# Reading a nanobody interface on a flavodoxin-like domain

The surface covered by this nanobody runs from the face of a helix, across neighbouring loops, to parts of nearby strands, and it mixes hydrophobic side chains with charged ones. It belongs to a flavodoxin-like domain-containing protein from Verrucomicrobiota.

Target sequence: MQKSQIFFATQTGNSQEVAEKLQEELEASGIEVGCVDMFDSDPDKISELSHLYYVVSTWGEGEPPDDSVGYFEKLKEYPDGHYAGKKFAICGLGDSGYDIFNGFGKDLESELVRLGGVGIFERVDCDIDFEELSDPWIEKIVEHEKALRAEA

Starting nanobody: QVQLQESGGGLVQAGGSLRLSCAASGRIFSIYRMGWYRQAPGKERELVATITSDDLLTYADSVRGRFTIARDNAKNTVYLQMNSLNPEDTAVYYCNAVIKEDSTLELTEYWGQGTQVTVSS

Every structure and binding outcome here came from computation, not experiment. Each mutant carried one substitution and was compared with the incumbent, the best design up to that point. Residues are numbered sequentially along each chain, not by an antibody scheme, and both chains have a Glu109.

## 1. T52N

T52N was predicted to bind better than the starting design. In CDR2, Thr52 had only grazed the target's Val113, and Asn52 made similarly faint contact with the target's Glu109 and Arg123.

More happened elsewhere as the nanobody repositioned. Its Tyr32 gave up a hydrogen bond to the target's Glu122, settled against the target's Glu109, and hydrogen-bonded to that residue and the Arg123 backbone. Binder Arg33 lost its bond to the target's Gly117 backbone, and binder Leu56 left Val113. The gain probably came from this new seating more than from the asparagine's own contacts. T52N became the incumbent.

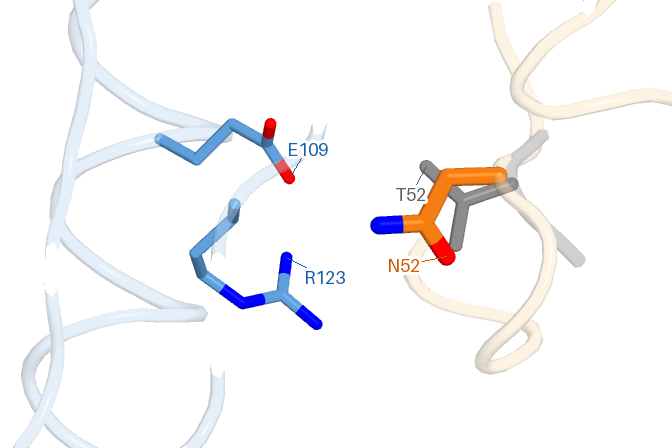
T52N near target Glu109 and Arg123, with the old binder laid onto the new pose, the old side chain in gray, the new one in orange and target residues in blue. Only one of the repeated predictions is pictured each time, with dashes for its possible hydrogen bonds; the text goes by what most predictions agree on, which may be fewer bonds.

## 2. L107N

The L107N mutant fell far short of the incumbent in predicted binding. Leu107, in CDR3, had rested against the target's Ile120, Phe121 and Glu122, and with asparagine there the complex could not be modelled reliably. A polar amide is probably a poor replacement for leucine on this partly greasy stretch.

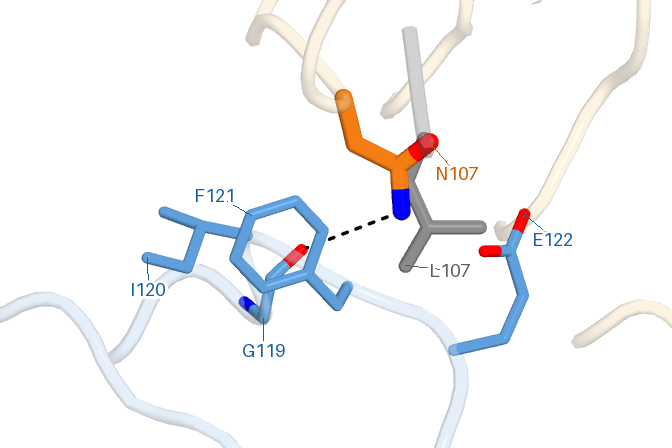
L107N beside target Gly119, Ile120, Phe121 and Glu122.

## 3. K100R

With K100R, the target was expected to be held much more weakly. Lys100, in CDR3, had both lain against the target's Glu122 and formed a salt bridge with it. Arginine kept the bridge but not the packing, and binder Leu105 lost its contacts with Phe121 and Glu122, including a backbone-to-backbone hydrogen bond. A new contact between binder Leu56 and target Glu109 did not compensate. The charge was conserved, so the broader guanidinium group may have pushed the loop out of place.

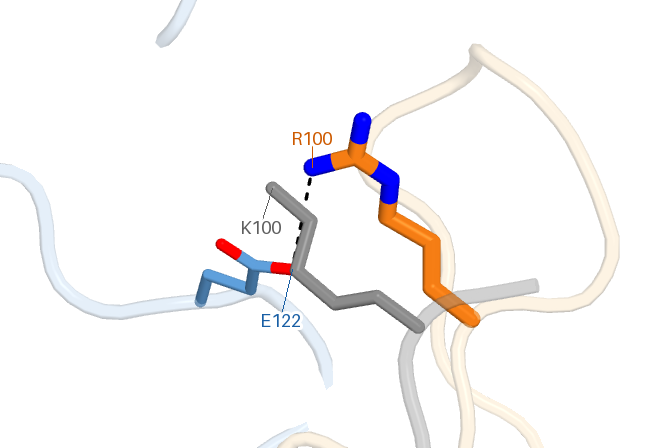
K100R next to target Glu122.

## 4. Y32H

Y32H made the modelled binder far less sticky. Tyr32, in CDR1, had touched the target's Glu109 and Glu122 while hydrogen-bonding to that same Glu109 and the Arg123 backbone. The histidine mutant had no trustworthy placement. Histidine is also aromatic and polar, but it is shorter and plausibly could not reach the same partners.

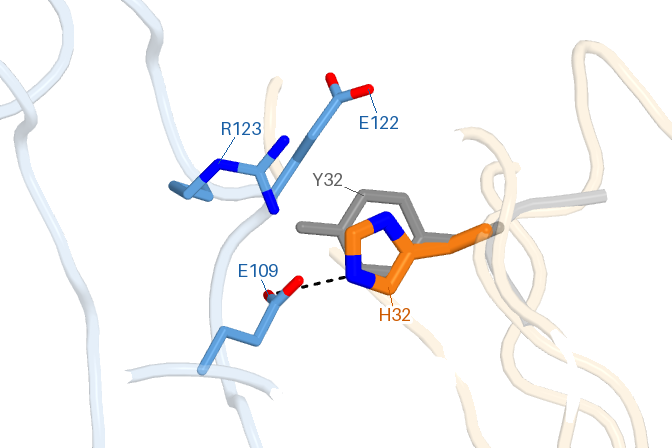
Y32H among target Glu109, Glu122 and Arg123.

## 5. T104G

Adding T104G was predicted to weaken binding. Thr104, in CDR3, had only brushed the target's Glu122, and glycine made no consistent contact. The neighbouring binder Leu105 also stopped packing against Glu122. Glycine frees the backbone, so it may have loosened a loop that needed to hold its shape.

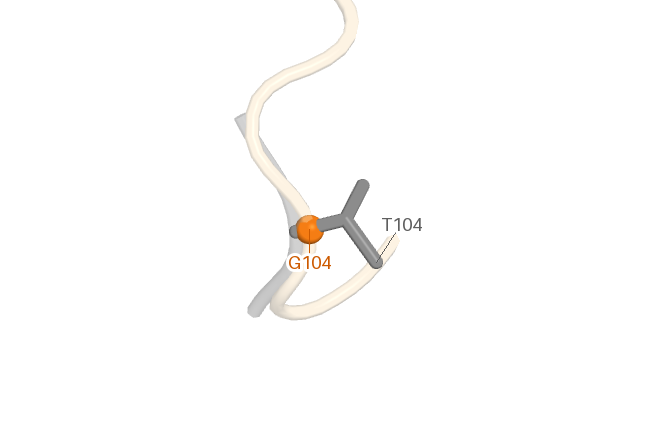
T104G, with no target residue close enough to be drawn.

## 6. T58H

Computed binding decreased with T58H. Thr58, in CDR2, had hydrogen-bonded to the target's Ser110 and leaned on Arg114, whereas histidine lost the bond and only skimmed Arg114. Contacts from binder Leu56 to target Lys106 and from binder Glu106 to target Lys140 also disappeared. A like-charge approach between binder Asp61 and target Asp80 was relieved, but the ring seems to have fitted the helix less well than threonine.

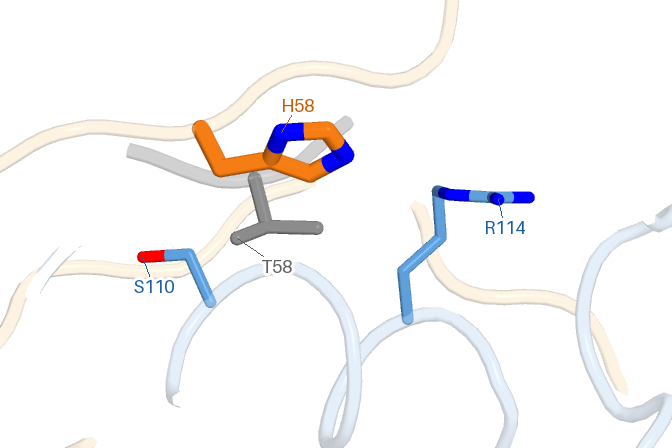
T58H beside target Ser110 and Arg114.

## 7. T58R

T58R was a large predicted step back from the incumbent. Threonine's contacts with the target's Ser110 and Arg114 gave way to a complex with no dependable arrangement. Arginine is much longer and would bring positive charge close to Arg114, and either could have been the problem.

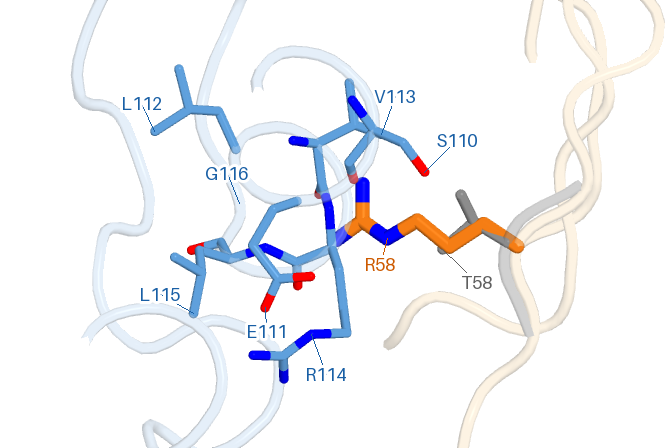
T58R laid onto the earlier design's pose, alongside target residues Ser110 through Gly116.

## 8. T58D

The T58D mutant also badly underperformed the incumbent in the prediction. Aspartate might have looked like a partner for the target's Arg114, yet the binder could not be placed with any certainty. Since aspartate is close to threonine in size, bulk alone could not explain this position. Threonine's neutral, branched side chain may be what suited Ser110 and Arg114.

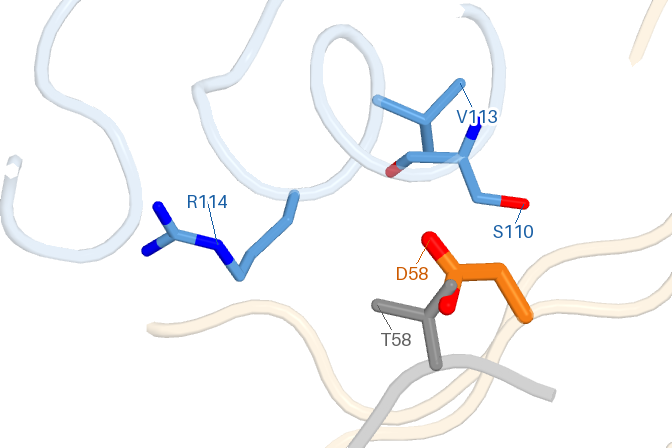
T58D near target Ser110, Val113 and Arg114.

## 9. D54Y

D54Y was expected to loosen the hold on the target greatly. Asp54, in CDR2, had formed a salt bridge with the target's Arg123, and the tyrosine mutant yielded no reliable complex. The substitution removed the complementary charge and added a large ring at the same time.

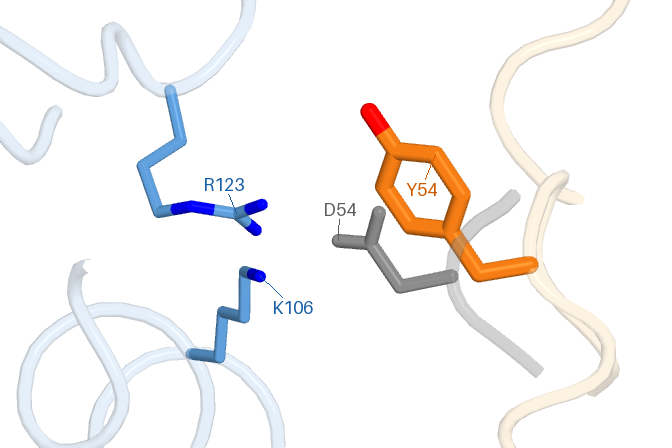
D54Y near target Lys106 and Arg123.

## 10. D54W

D54W left the binder much less sticky in the model. Tryptophan likewise removed the acid that had paired with the target's Arg123, and the docking again became uncertain. Aromatic rings can stack on arginine, but neither ring stood in for aspartate here. These mutants could not separate lost charge from added bulk.

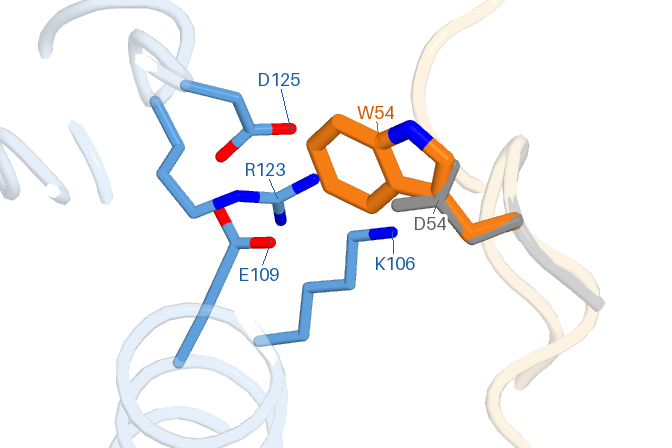
D54W laid onto the earlier design's pose, near target Lys106, Glu109, Arg123 and Asp125.

## 11. L57N

Binding was predicted to be weaker with L57N. Leu57, in CDR2, had made glancing contact with the target's Ser110, and asparagine had no lasting contact at all. So small a change at the interface did not really explain the decline.

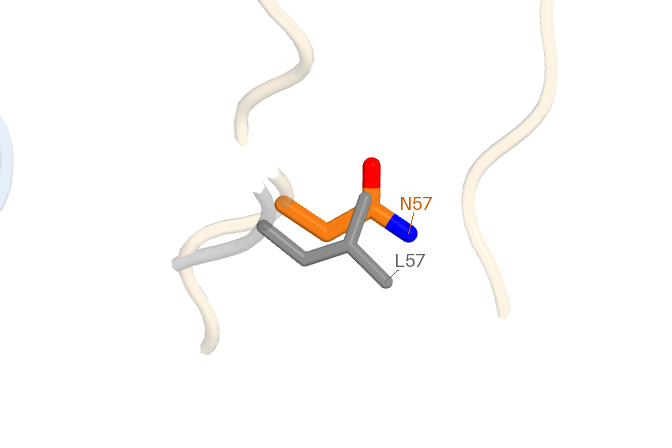
L57N, with no target residue near enough to be drawn.

## 12. L107Y

Predicted binding dropped sharply with L107Y. Where leucine had fitted against the target's Ile120, Phe121 and Glu122, tyrosine gave no credible bound arrangement. Taken with L107N, this suggested a site that needs both leucine's nonpolar character and its shape, with neither a small amide nor a large ring able to substitute.

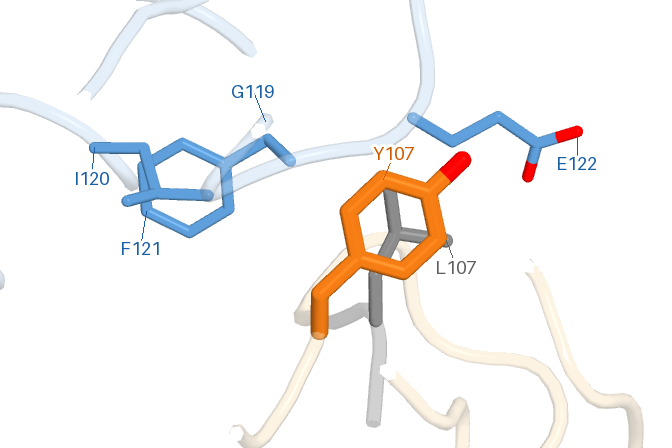
L107Y beside target Gly119, Ile120, Phe121 and Glu122.

## 13. R33Q

R33Q improved on the incumbent's predicted binding. Arg33, in CDR1, had lain against the target's Val113, which the shorter, neutral glutamine touched only lightly.

The nanobody moved again. Its Leu56 regained Val113, its Thr58 met the target's Asp80, and its framework Arg64 formed a salt bridge with Asp80. In exchange, binder Tyr32 lost its packing against the target's Glu109 and Glu122 and its bond to the Arg123 backbone. Removing a long, charged side chain from beside a hydrophobic valine may have let CDR2 settle closer. R33Q was carried forward with T52N as the new incumbent.

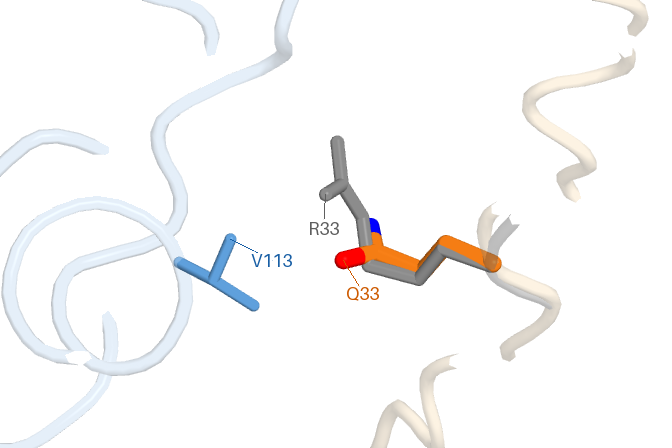
R33Q near target Val113, with the old binder laid onto the new pose.

## 14. E106M

The E106M mutant roughly matched the incumbent in computed binding. In CDR3, glutamate and methionine both lay against the target's Phe121, suggesting that this contact did not depend on the charge. The incumbent kept Glu106.

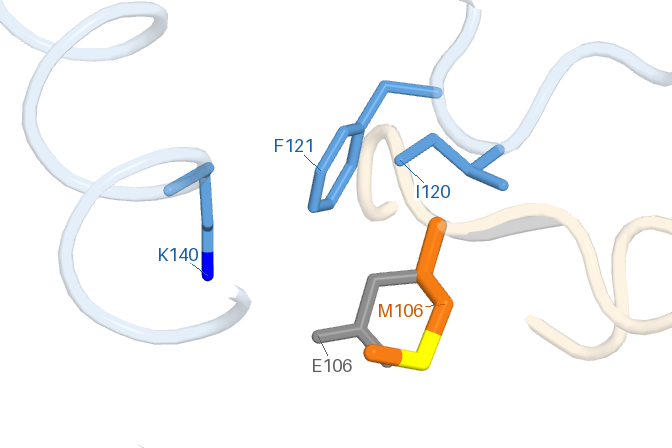
E106M near target Ile120, Phe121 and Lys140.

## 15. Y59F

With Y59F, the target was expected to be held about as tightly as before. This CDR2 residue hydrogen-bonded to the target's Asp80 through its backbone, which phenylalanine did equally well. The hydroxyl appeared dispensable, but removing it brought no advantage, and Tyr59 stayed.

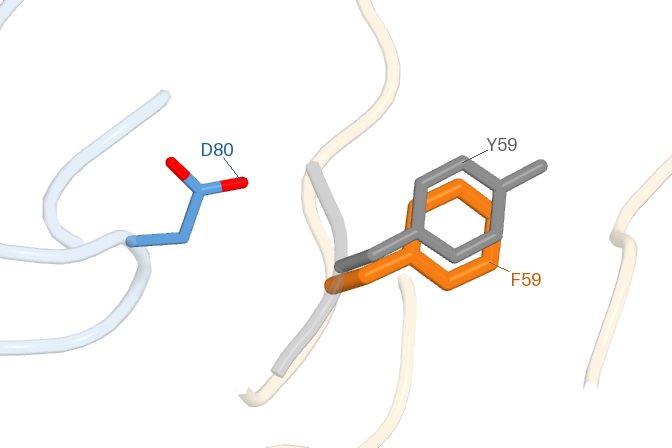
Y59F next to target Asp80.

## 16. E109M

E109M made the binder far less sticky in the prediction. The binder's Glu109, in CDR3, had formed a salt bridge with the target's Lys87, whereas methionine rested against Val118.

The nanobody also shifted, restoring the Tyr32 contacts given up with R33Q while losing those from its Leu56 to Val113 and from its Thr58 and Arg64 to Asp80. A hydrophobic contact apparently could not replace the charge pair, which may have helped fix the binder's orientation.

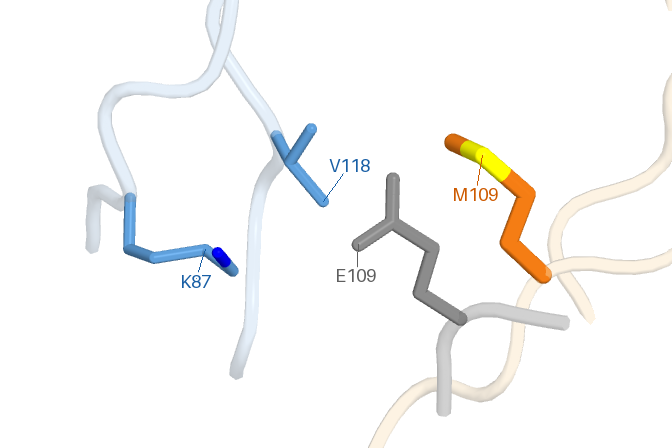
E109M near target Lys87 and Val118.

## 17. T58Y

Adding T58Y was predicted to weaken binding substantially. Thr58 now lay against the target's Asp80 and Arg114. Tyrosine kept the Arg114 contact and hydrogen-bonded to Asp80, which looked attractive locally.

However, the binder moved, pulling its Leu56 off the target's Ser110 and Val113 and breaking the bridge from its Arg64 to Asp80, while Tyr32 recovered its earlier contacts. The ring probably won its hydrogen bond at the expense of the surrounding fit.

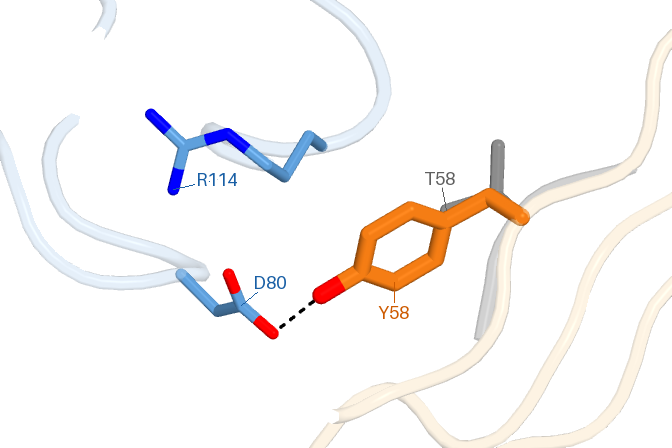
T58Y near target Asp80 and Arg114, with the old binder laid onto the new pose.

## 18. L56H

Computed binding went down with L56H. Leu56, in CDR2, had covered the target's Ser110 and Val113. Histidine stayed against Ser110 and hydrogen-bonded to it, but left Val113.

As the nanobody shifted, its Tyr32 again regained the earlier contacts. Its Thr58 and Arg64 parted from the target's Asp80, and its Glu109 lost the bridge to Lys87. Leucine's nonpolar contact with the helix seems to have been worth more than the new polar bond.

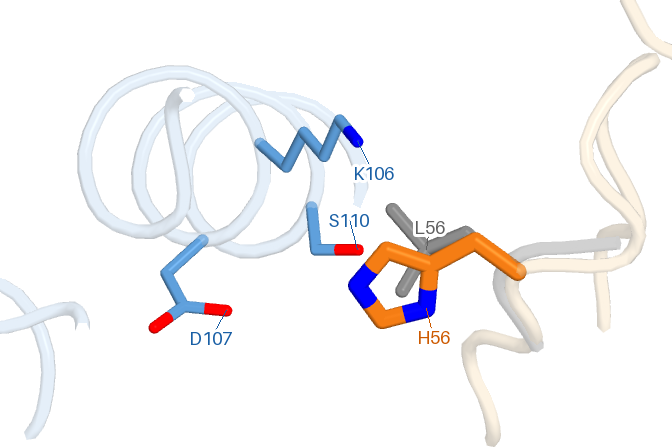
L56H near target Lys106, Asp107 and Ser110, with the old binder laid onto the new pose.

## The overall best design

The best design was T52N+R33Q, with far better predicted binding than the start and a confidently modelled interface. Neither new side chain was a major contact, so both probably helped by changing how the rest of the binder sat.

Final sequence: QVQLQESGGGLVQAGGSLRLSCAASGRIFSIYQMGWYRQAPGKERELVATINSDDLLTYADSVRGRFTIARDNAKNTVYLQMNSLNPEDTAVYYCNAVIKEDSTLELTEYWGQGTQVTVSS

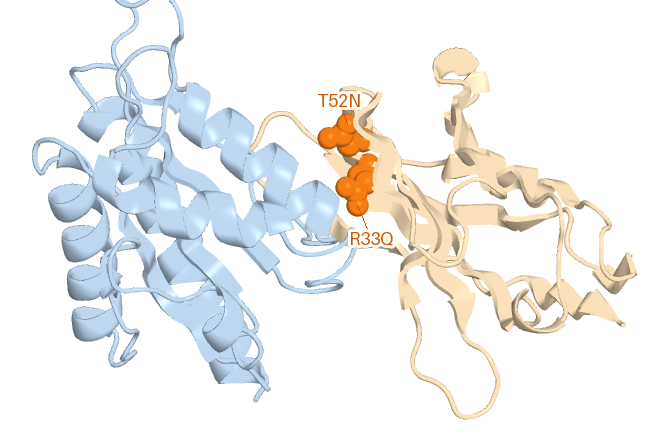
The whole final complex, with the target in pale blue, the binder in pale orange and the side chains changed by T52N+R33Q as orange spheres.

## What this target wants

The predictions favored a CDR3 lying along the target from Gly119 to Val124, with backbone hydrogen bonds from binder Leu105 to Glu122 and from binder Leu107 to Ile120. That loop did best with leucine at 107, lysine at 100 facing the target's Glu122, and glutamate at 109 facing the target's Lys87.

Elsewhere, they favored a hydrophobic Leu56 on the target's Ser110 and Val113, and a small, neutral Thr58 between the target's Asp80 and Arg114. Binder Arg64 and the Tyr59 backbone also engaged Asp80, while framework Leu47 rested on the target's Ala84. Binder Tyr32 supplied a hydrogen bond to the target's Glu109, and the modest amides Asn52 and Gln33 were preferred to the original residues. Binder positions 59 and 106 each tolerated the one substitution tried.

The models argued against rings or charges at binder position 58, large aromatics at 54, glycine at 104, and asparagine at 57 or 107. Even the seemingly mild K100R and Y32H were costly. Above all, the predictions favored preserving the whole fit over adding a local hydrogen bond or hydrophobic contact that pulled the binder away from Val113 and the Asp80 salt bridge.